The target is a DUF600 domain-containing protein from Pseudomonadota.

Target sequence: MEEQLRILNELSRILHFSTEIAYNSAHLVYKFNPDEQWYSFSAWYEKNHQNYSPNNFDKISNEAQELCKELHNEMQAHTGGDWRKFVLTLNEKGEAKTQFIYDIQSCMDEFKDD

Starting antibody Fv, numbered sequentially along each chain: VH: QVQLQESGPGLVKPSETLSLTCTVSGFSVSSANLHWVRQAPGKGLEWLGVISKSETLYYNTPFTSRLTISVDTSKNQFSLKLSSVTAADTAVYYCARDRRRALDHWGQGTLVTVSS VL: EIVLTQSPDFQSVTPKEKVTITCRASQSAGKYLHWYQQKPDQSPKLLIKHATELASGIPSRFSGSGSGTDFTLTINSLEAEDAATYYCQQFERFAVTFGQGTKLEIK

Modelled complex:
């Protein structure tokens, strides 16, 4: 419980400080599929219906991914959560929302061709 | 004319970080999906990961915690960092462009040797 | 993950003969199965994309066939410059995977 909150607060802090944009919303997504042997990470900021990248991509991708892995381990071990996708969203007021998805993940949505 | 060119140190000490850059010309890094693939001497090809046009990262699981791919659109480059290397990471490293899921253009490759 | 198994691992072939290399996928790769040629000390070169489509600049003696789990690369009249290692590769899903390779030599 306390360890989950510590990790979530740190992820929120990293996401917030990885941009100079006065965003309407900030987004972080971590997902994985152990049977298919891949994991995925993304982060972006929305302002006026346009998306912006983090200022320091190396820092956020490295630090945030490790924290997302720790979050999954902590939740699986202590609170029973074995999710496959995690979504963190910050609004303009700095309020964080989290979403945990348990469905098996596919990463091919953005690689679909007709 | 589409070209990709890998660059970086050819010799890296064990436990240090391998760092490579792919410089791209003839297209924008932001317009393509870009992969890293390696090949140990005398061995087959091993996929490491990809950065998509939307800057979403996808990595091969054995490289969890060690591998970072990033992009610098202002320099038209994307990069690979692999931390805590061992002799098993000695390989030729290739960057490649994905078009419609096929790797249609490859860099010439750069050999990285992990040795004391 | 989709495991790709090529056959044969190695083949020594007389010029002008027909060569067939197979690639079997452990799960369906649909049509997202590609073939690459790699000559010694060179990077891989795309030959066939989407199982059957000849890549730009590739000689017409190369062809690909198959879908789902069984795929074939054919060289109809082998030339000396076709001595190389050939890899199949799938991107139906992640992780992206390659076959173990087939080495062709000229007799």
């Amino acid at each position: 419980m306390e360890e989950q909150l510590r990790i979530l607060n740190e992820l929120s802090r990293i996401l917030h400080f990885s941009t100079e944009i006065a965003y309407n919303s900030a987004h972080l997504v971590y997902k994985f599929n152990p049977d298919e042997q891949w994991y995925s990470f993304s982060a972006w900021y929305e302002k006026n219906h346009q998306n912006y990248s983090p200022n320091n991509f190396d820092k956020i991708s490295n630090e945030a991914q490790e924290l997302c892995k720790e979050l999954h381990n902590e939740m699986q071990a202590h609170t029973g959560g074995d999710w496959r996708k995690f979504v963190l969203t910050l609004n303009e007021k700095g309020e964080a929302k989290t979403q945990f998805i348990y469905d098996i993940q596919s990463c091919m949505d953005e690689f679909k061709d007709d | 004319q589409v070209q990709l060119q890998e660059s970086g140190p050819g010799l890296v000490k064990p436990s240090e970080t391998l760092s490579l850059t792919c410089t791209v010309s003839g297209f924008s890094v932001s317009s393509a999906n870009l992969h890293w693939v390696r090949q140990a001497p005398g061995k087959g090809l091993e996929w490491l990961g990809v950065i998509s046009k939307s800057e979403t990262l996808y990595y091969n699981t054995p490289f969890t915690s060690r591998l970072t791919i990033s992009v610098d659109t202002s320099k038209n480059q994307f990069s690979l960092k692999l931390s805590s290397v061992t002799a098993a990471d000695t390989a030729v490293y290739y960057c490649a462009r994905d078009r419609r899921r096929a790797l249609d253009h490859w860099g010439q490759g750069t050999l990285v040797t992990v040795s004391s | 993950e989709i495991v790709l198994t090529q056959s044969p691992d190695f083949q020594s072939v007389t010029p002008k003969e027909k060569v067939t290399i197979t690639c079997r996928a452990s799960q369906s790769a649909g049509k997202y199965l590609h073939w690459y040629q790699q000559k010694p000390d060179q990077s891989p070169k795309l030959l066939i994309k989407h199982a059957t489509e000849l890549a730009s600049g590739i000689p017409s003696r190369f062809s690909g066939s198959g879908s789902g789990t069984d795929f074939t690369l054919t060289i109809n009249s082998l030339e000396a410059e076709d001595a190389a290692t050939y890899y199949c590769q799938q991107f139906e899903r992640f992780a992206v995977t390659f076959g173990q390779g087939t080495k062709l030599e000229i007799k």

All structures and effects described here were computed, and none was measured by experiment.

Evaluating the paired heavy-chain substitutions H:N33S and H:E55M suggested poorer predicted binding to the target. In CDR-H1, H:N33 had rested against target F111, which the shorter serine hardly reached. In CDR-H2, H:E55 had formed a hydrogen bond with target S53, and methionine exchanged this for nonpolar contact with target F57. Nearby, H:S52 gained contact with target F111. The new packing apparently did not repay what was lost, although the cost could not be assigned to either substitution alone. The starting design remained the baseline.

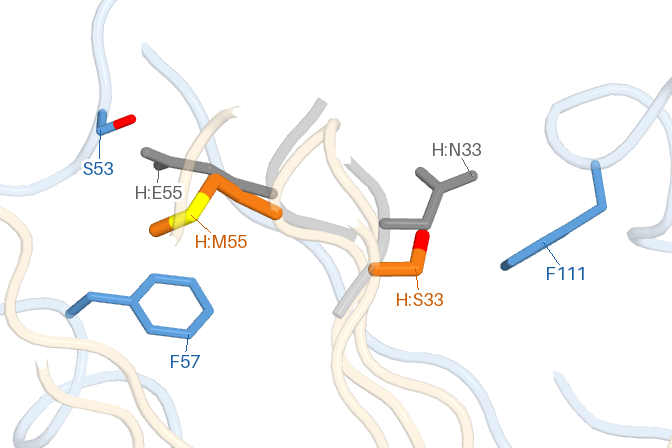
H:E55M and H:N33S are shown with target S53, F57 and F111, with old side chains in gray, new ones in orange and target residues in blue. The close-ups each come from a single predicted structure, whose polar contacts are dashed; the description keeps to bonds found in a majority of the models.

The binder was next altered by H:E55R alone, and its predicted grip on the target was greatly loosened. The hydrogen bond to target S53 disappeared, and the arginine only grazed target F41 and F57. A salt bridge appeared elsewhere, between H:R100 and target D113, without rescuing the variant. A charged group is costly to remove from water unless it finds a polar partner, so the long arginine was probably a poor trade for a hydrogen-bonded glutamate.

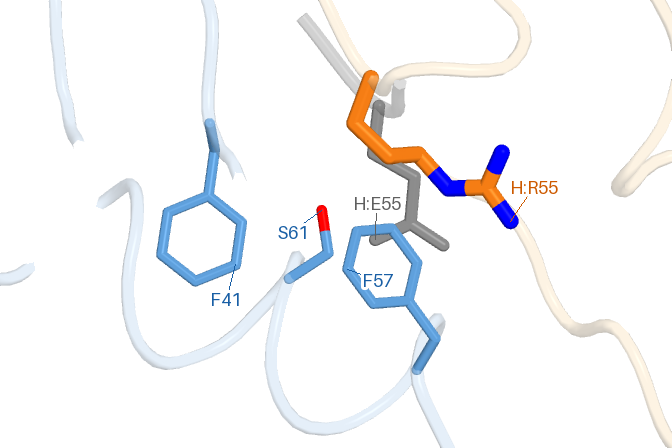
H:E55R is shown near target F41, F57 and S61, with the old binder laid onto the new pose.

Between the baseline and the variant carrying H:Y58M and H:R101M, the better predicted binder was the baseline, by a wide margin. H:Y58 in CDR-H2 had lain against target W38, S40, C107, E110 and F111 and formed a hydrogen bond with that glutamate. H:R101 in CDR-H3 had contacted target M108 and F111 and bonded to the backbone of the latter. The variant could not be placed reliably on the target, so its contacts were unknown. Methionine offers neither a broad ring nor a strong hydrogen-bond donor, and either replacement could have done the damage.

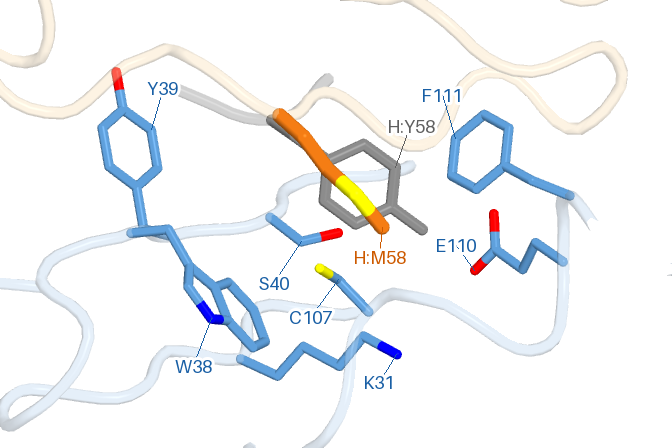
H:Y58M is shown among target K31, W38, Y39, S40, C107, E110 and F111.

The light-chain variant L:A95P behaved in the prediction as a compromised binder. L:A95 in CDR-L3 had made a backbone-to-backbone hydrogen bond with target E36. Proline lost that bond and leaned on target Q37 instead, while the backbone bond between L:E1 and target D35 also vanished. Proline has no amide hydrogen and restricts the shape of a loop, which plausibly made it unsuitable where the two main chains met.

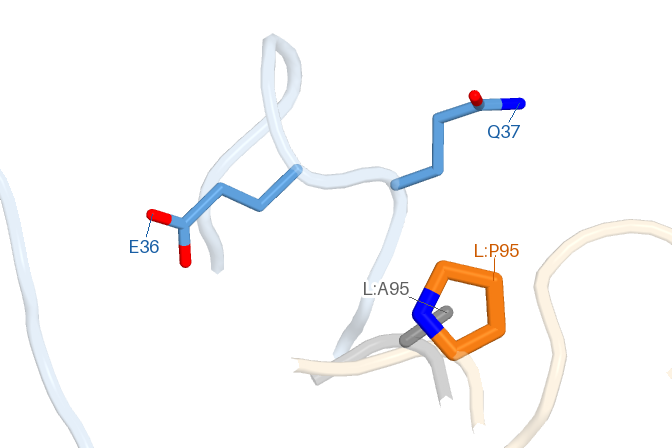
L:A95P is shown beside target E36 and Q37.

The L:F94Y variant's engagement with the target was predicted to fade sharply. L:F94 in CDR-L3 had sat in a hydrophobic patch formed by target W38, C107, M108 and F111, and with tyrosine no dependable bound arrangement emerged. Tyrosine adds only a hydroxyl group, so the likely inference was that this patch had no room for a longer side chain, no partner for a polar tip, or both.

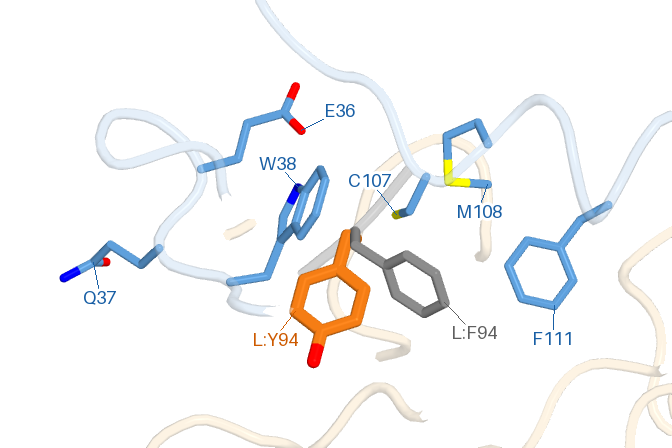
L:F94Y is shown with target E36, Q37, W38, C107, M108 and F111.

Evaluating H:E55R together with L:R93K suggested much poorer predicted binding. In the baseline, H:E55 bonded to target S53, while L:R93 in CDR-L3 lay against target E36 and formed a salt bridge with it. The variant's position on the target was too uncertain for new contacts to be read. Because H:E55R had already been very harmful alone, this result said little about whether lysine, which keeps the positive charge, could stand in for L:R93.

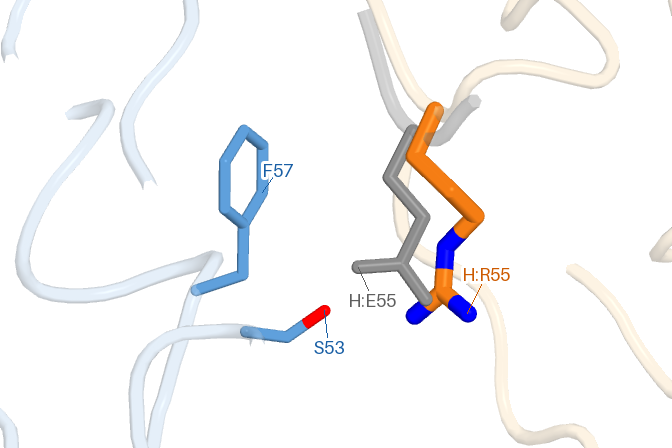
H:E55R is shown with target S53 and F57.

When the binder was altered by L:R93S, its modelled hold on the target was severely weakened. No trustworthy complex was obtained, but a short, neutral serine cannot reproduce the arginine's salt bridge to target E36. Here the substitution stood alone, which pointed to L:R93 as an important residue, probably through both its charge and its reach toward this acidic target loop.

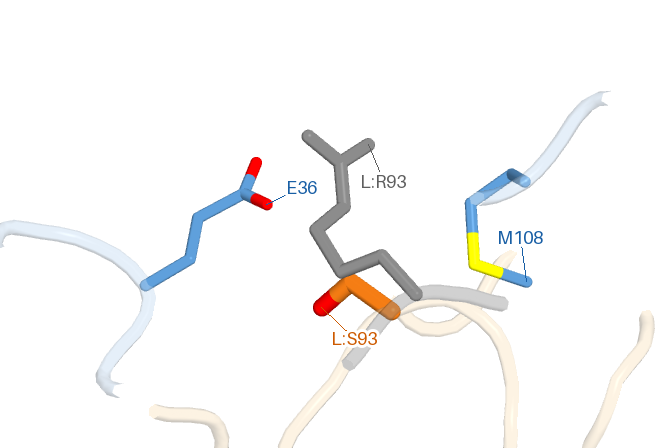
L:R93S is shown near target E36 and M108.

Of the baseline and the L:A95Y variant, the baseline was predicted to be by far the better binder. The variant had no well-defined placement, so the fate of the backbone bond to target E36 was unknown. Tyrosine, unlike proline, retains its amide hydrogen, which made bulk the more likely problem. Taken together, the two substitutions suggested that this position needed a small residue with an ordinary backbone.

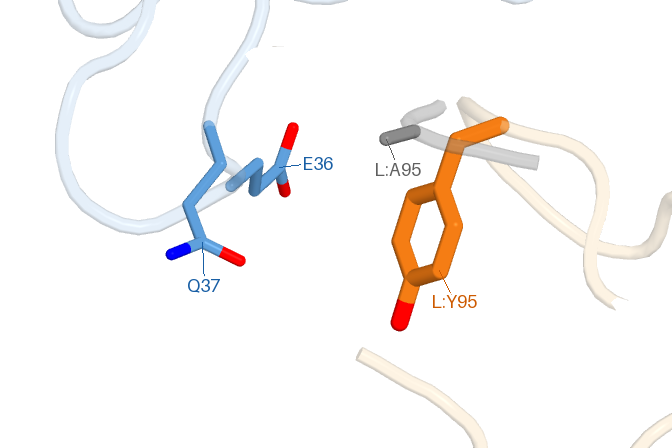
L:A95Y is shown next to target E36 and Q37.

Variant H:S52K was modelled as a badly compromised binder. H:S52 in CDR-H2 had formed a hydrogen bond with target E110, and the lysine variant yielded no reliable complex. Lysine might seem a natural partner for glutamate, but opposite charges help only when the geometry allows them to pair. A serine already within bonding distance probably left too little space for such a long side chain.

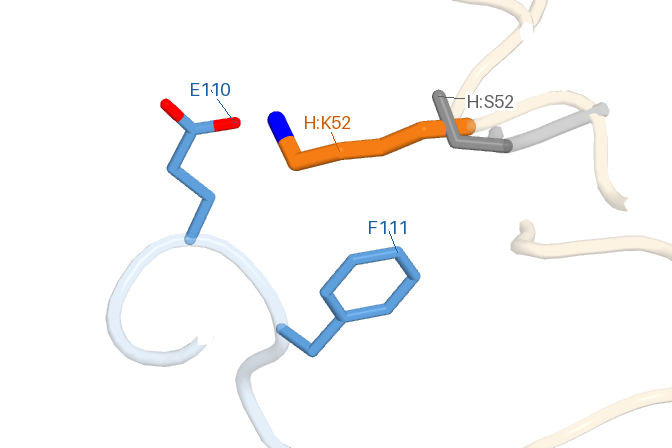
H:S52K is shown with target E110 and F111.

The H:T56I variant's engagement with the target was predicted to intensify. H:T56 in CDR-H2 had touched target S42, and isoleucine kept that contact while also reaching target E110. Both side chains branch at the beta carbon, so isoleucine probably preserved the local backbone shape while offering more packing surface. The threonine hydroxyl that it replaced had made no hydrogen bond to the target. This variant became the baseline.

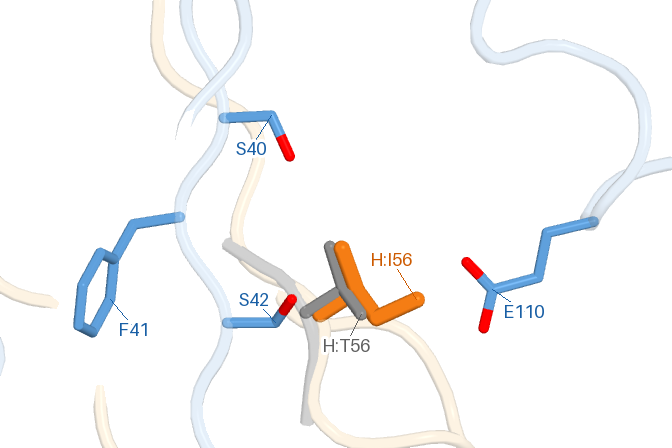
H:T56I is shown alongside target S40, F41, S42 and E110.

Evaluating L:F94L on this new baseline suggested much better predicted binding. Leucine retained the contacts with target W38, C107 and F111 and gave up the one with target M108. Elsewhere, H:V50 and H:S52 came to rest against target F111, while H:Y58 lost its hydrogen bond to target E110. A smaller hydrophobic residue may have let the two antibody chains settle more closely around target F111, a reading that also fitted the poor result with the larger, more polar tyrosine. L:F94L was carried forward with H:T56I.

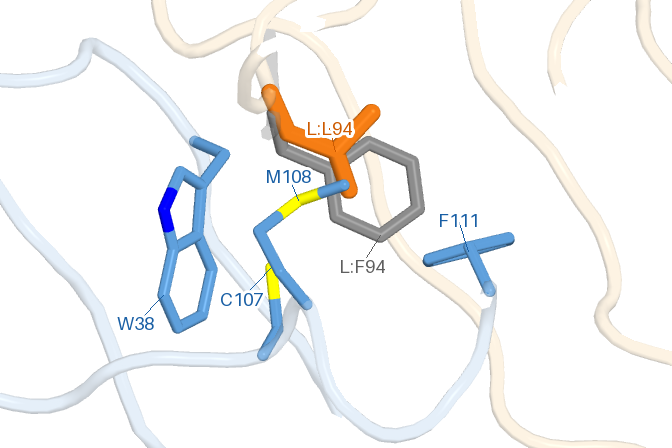
L:F94L is shown among target W38, C107, M108 and F111.

The binder was then altered by H:Y58R, and its computed grip slackened greatly. The tyrosine had still covered target W38, S40, C107, E110 and F111, whereas the arginine variant could not be positioned with any certainty. Since the baseline already lacked the tyrosine's hydrogen bond to target E110, the ring's packing seemed to be what mattered, and a flexible, charged side chain was unlikely to replace it. The earlier variant containing H:Y58M was consistent with this view.

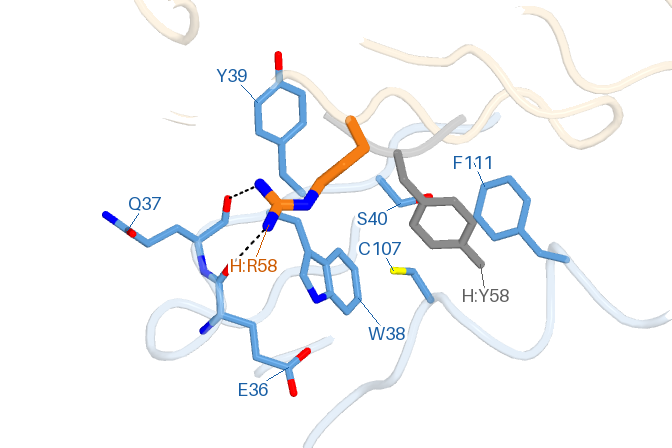
H:Y58R is shown with target E36, Q37, W38, Y39, S40, C107 and F111.

Between the baseline and the variant combining H:L57N with L:F91M, the better predicted binder was the variant. In CDR-H2, H:L57 had bonded through its backbone to target S40 and leaned on target F57. Asparagine kept the bond, lost the nonpolar contact and used its side chain to form a hydrogen bond with the backbone of target F41. In CDR-L3, L:M91 contacted target M108 and F111, as the phenylalanine had. An amide suits the exposed backbone of a strand, and a flexible methionine can adapt to a hydrophobic surface, so either might have contributed. Both entered the baseline.

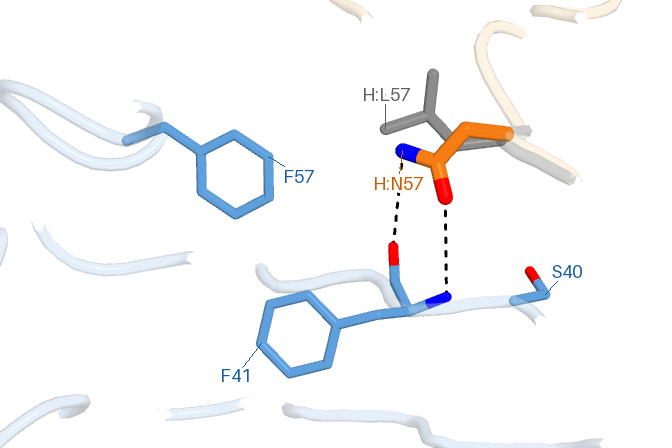
H:L57N is shown beside target S40, F41 and F57.

The variant with H:N57L and L:L94F, which restored two starting residues, behaved in the prediction as a much weaker binder. H:L57 lacked the side-chain bond to target F41, although it bonded to that residue through its backbone and lay against target F41 and F57. L:F94 regained target M108. Elsewhere, H:I56 picked up target E110, a contact the baseline no longer had, and H:D98 and H:R101 met target F111. In exchange, H:S52 lost target F111, L:M91 lost target M108, and H:S65 lost its backbone bond to target Q65. These mixed changes did not readily explain so large a drop. The result agreed with the earlier preference for leucine at L:94, but it did not isolate the role of H:57, and the baseline was kept.

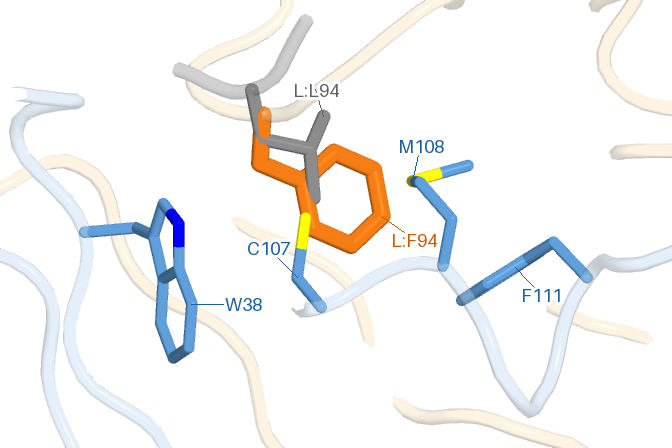
L:L94F is shown with target W38, C107, M108 and F111.

The H:D98N variant's engagement with the target was expected to remain about steady. H:D98 in CDR-H3 had only brushed target F111, and asparagine made similarly faint contact with target F111 and D114. A framework hydrogen bond from H:T68 to target N62 was lost. The charge at this marginal position seemed to matter little, and the substitution was not adopted.

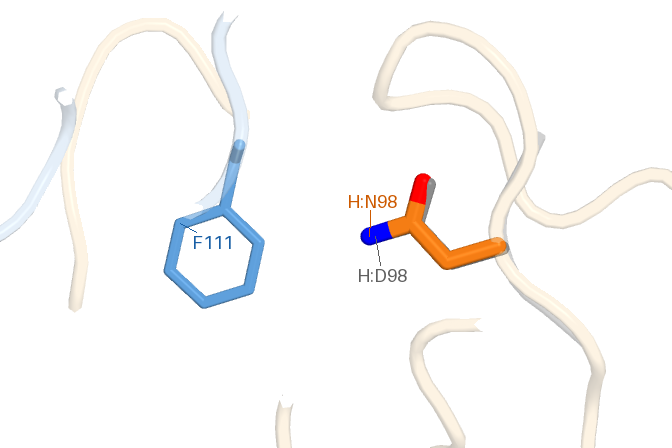
H:D98N is shown near target F111.

The best design overall carried H:T56I, H:L57N, L:F91M and L:F94L. It was predicted to bind far better than the starting design, and its interface was modelled with confidence.

Final sequence: VH: QVQLQESGPGLVKPSETLSLTCTVSGFSVSSANLHWVRQAPGKGLEWLGVISKSEINYYNTPFTSRLTISVDTSKNQFSLKLSSVTAADTAVYYCARDRRRALDHWGQGTLVTVSS VL: EIVLTQSPDFQSVTPKEKVTITCRASQSAGKYLHWYQQKPDQSPKLLIKHATELASGIPSRFSGSGSGTDFTLTINSLEAEDAATYYCQQMERLAVTFGQGTKLEIK

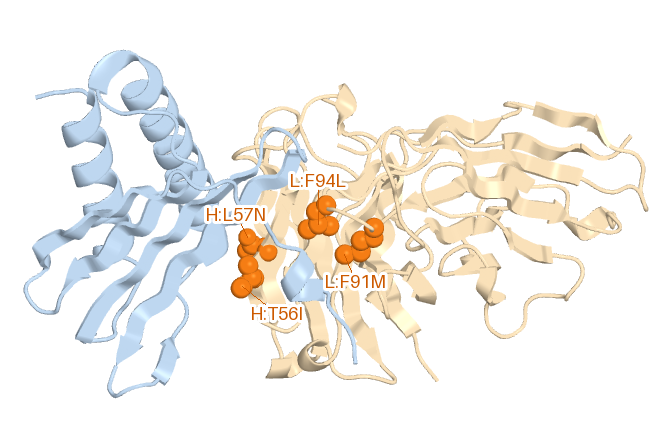
The whole final complex is shown with the target in pale blue, the binder in pale orange and the side chains that differ from the start as orange spheres.

The predictions favored a binder that enclosed the hydrophobic patch of target W38, C107, M108 and F111 with side chains of suitable size. That meant tyrosine at H:58 and leucine, in preference to phenylalanine or tyrosine, at L:94, with H:N33, H:V50, H:R101 and L:M91 around them. Beside this patch, they favored a small hydrogen-bonding serine at H:52 for target E110, and isoleucine over threonine at H:56, although its added contact did not persist in the final model. H:N57 and L:M91 were supported only as a pair.

The favored designs also followed the target's backbone from D35 to F41, with hydrogen bonds from L:E1, L:A95, H:T61, H:Y59 and H:N57, and kept arginine at L:93 for the salt bridge to target E36. Heavy-chain framework residues, including H:S65, H:T68 and H:K81, added polar contacts along the target helix from D58 to E66, though none was varied. The changes to avoid, by these predictions, were proline or a bulky ring at L:95, a large residue with a polar tip at L:94, a short neutral residue at L:93, and long, positively charged side chains at H:52, H:55 or H:58.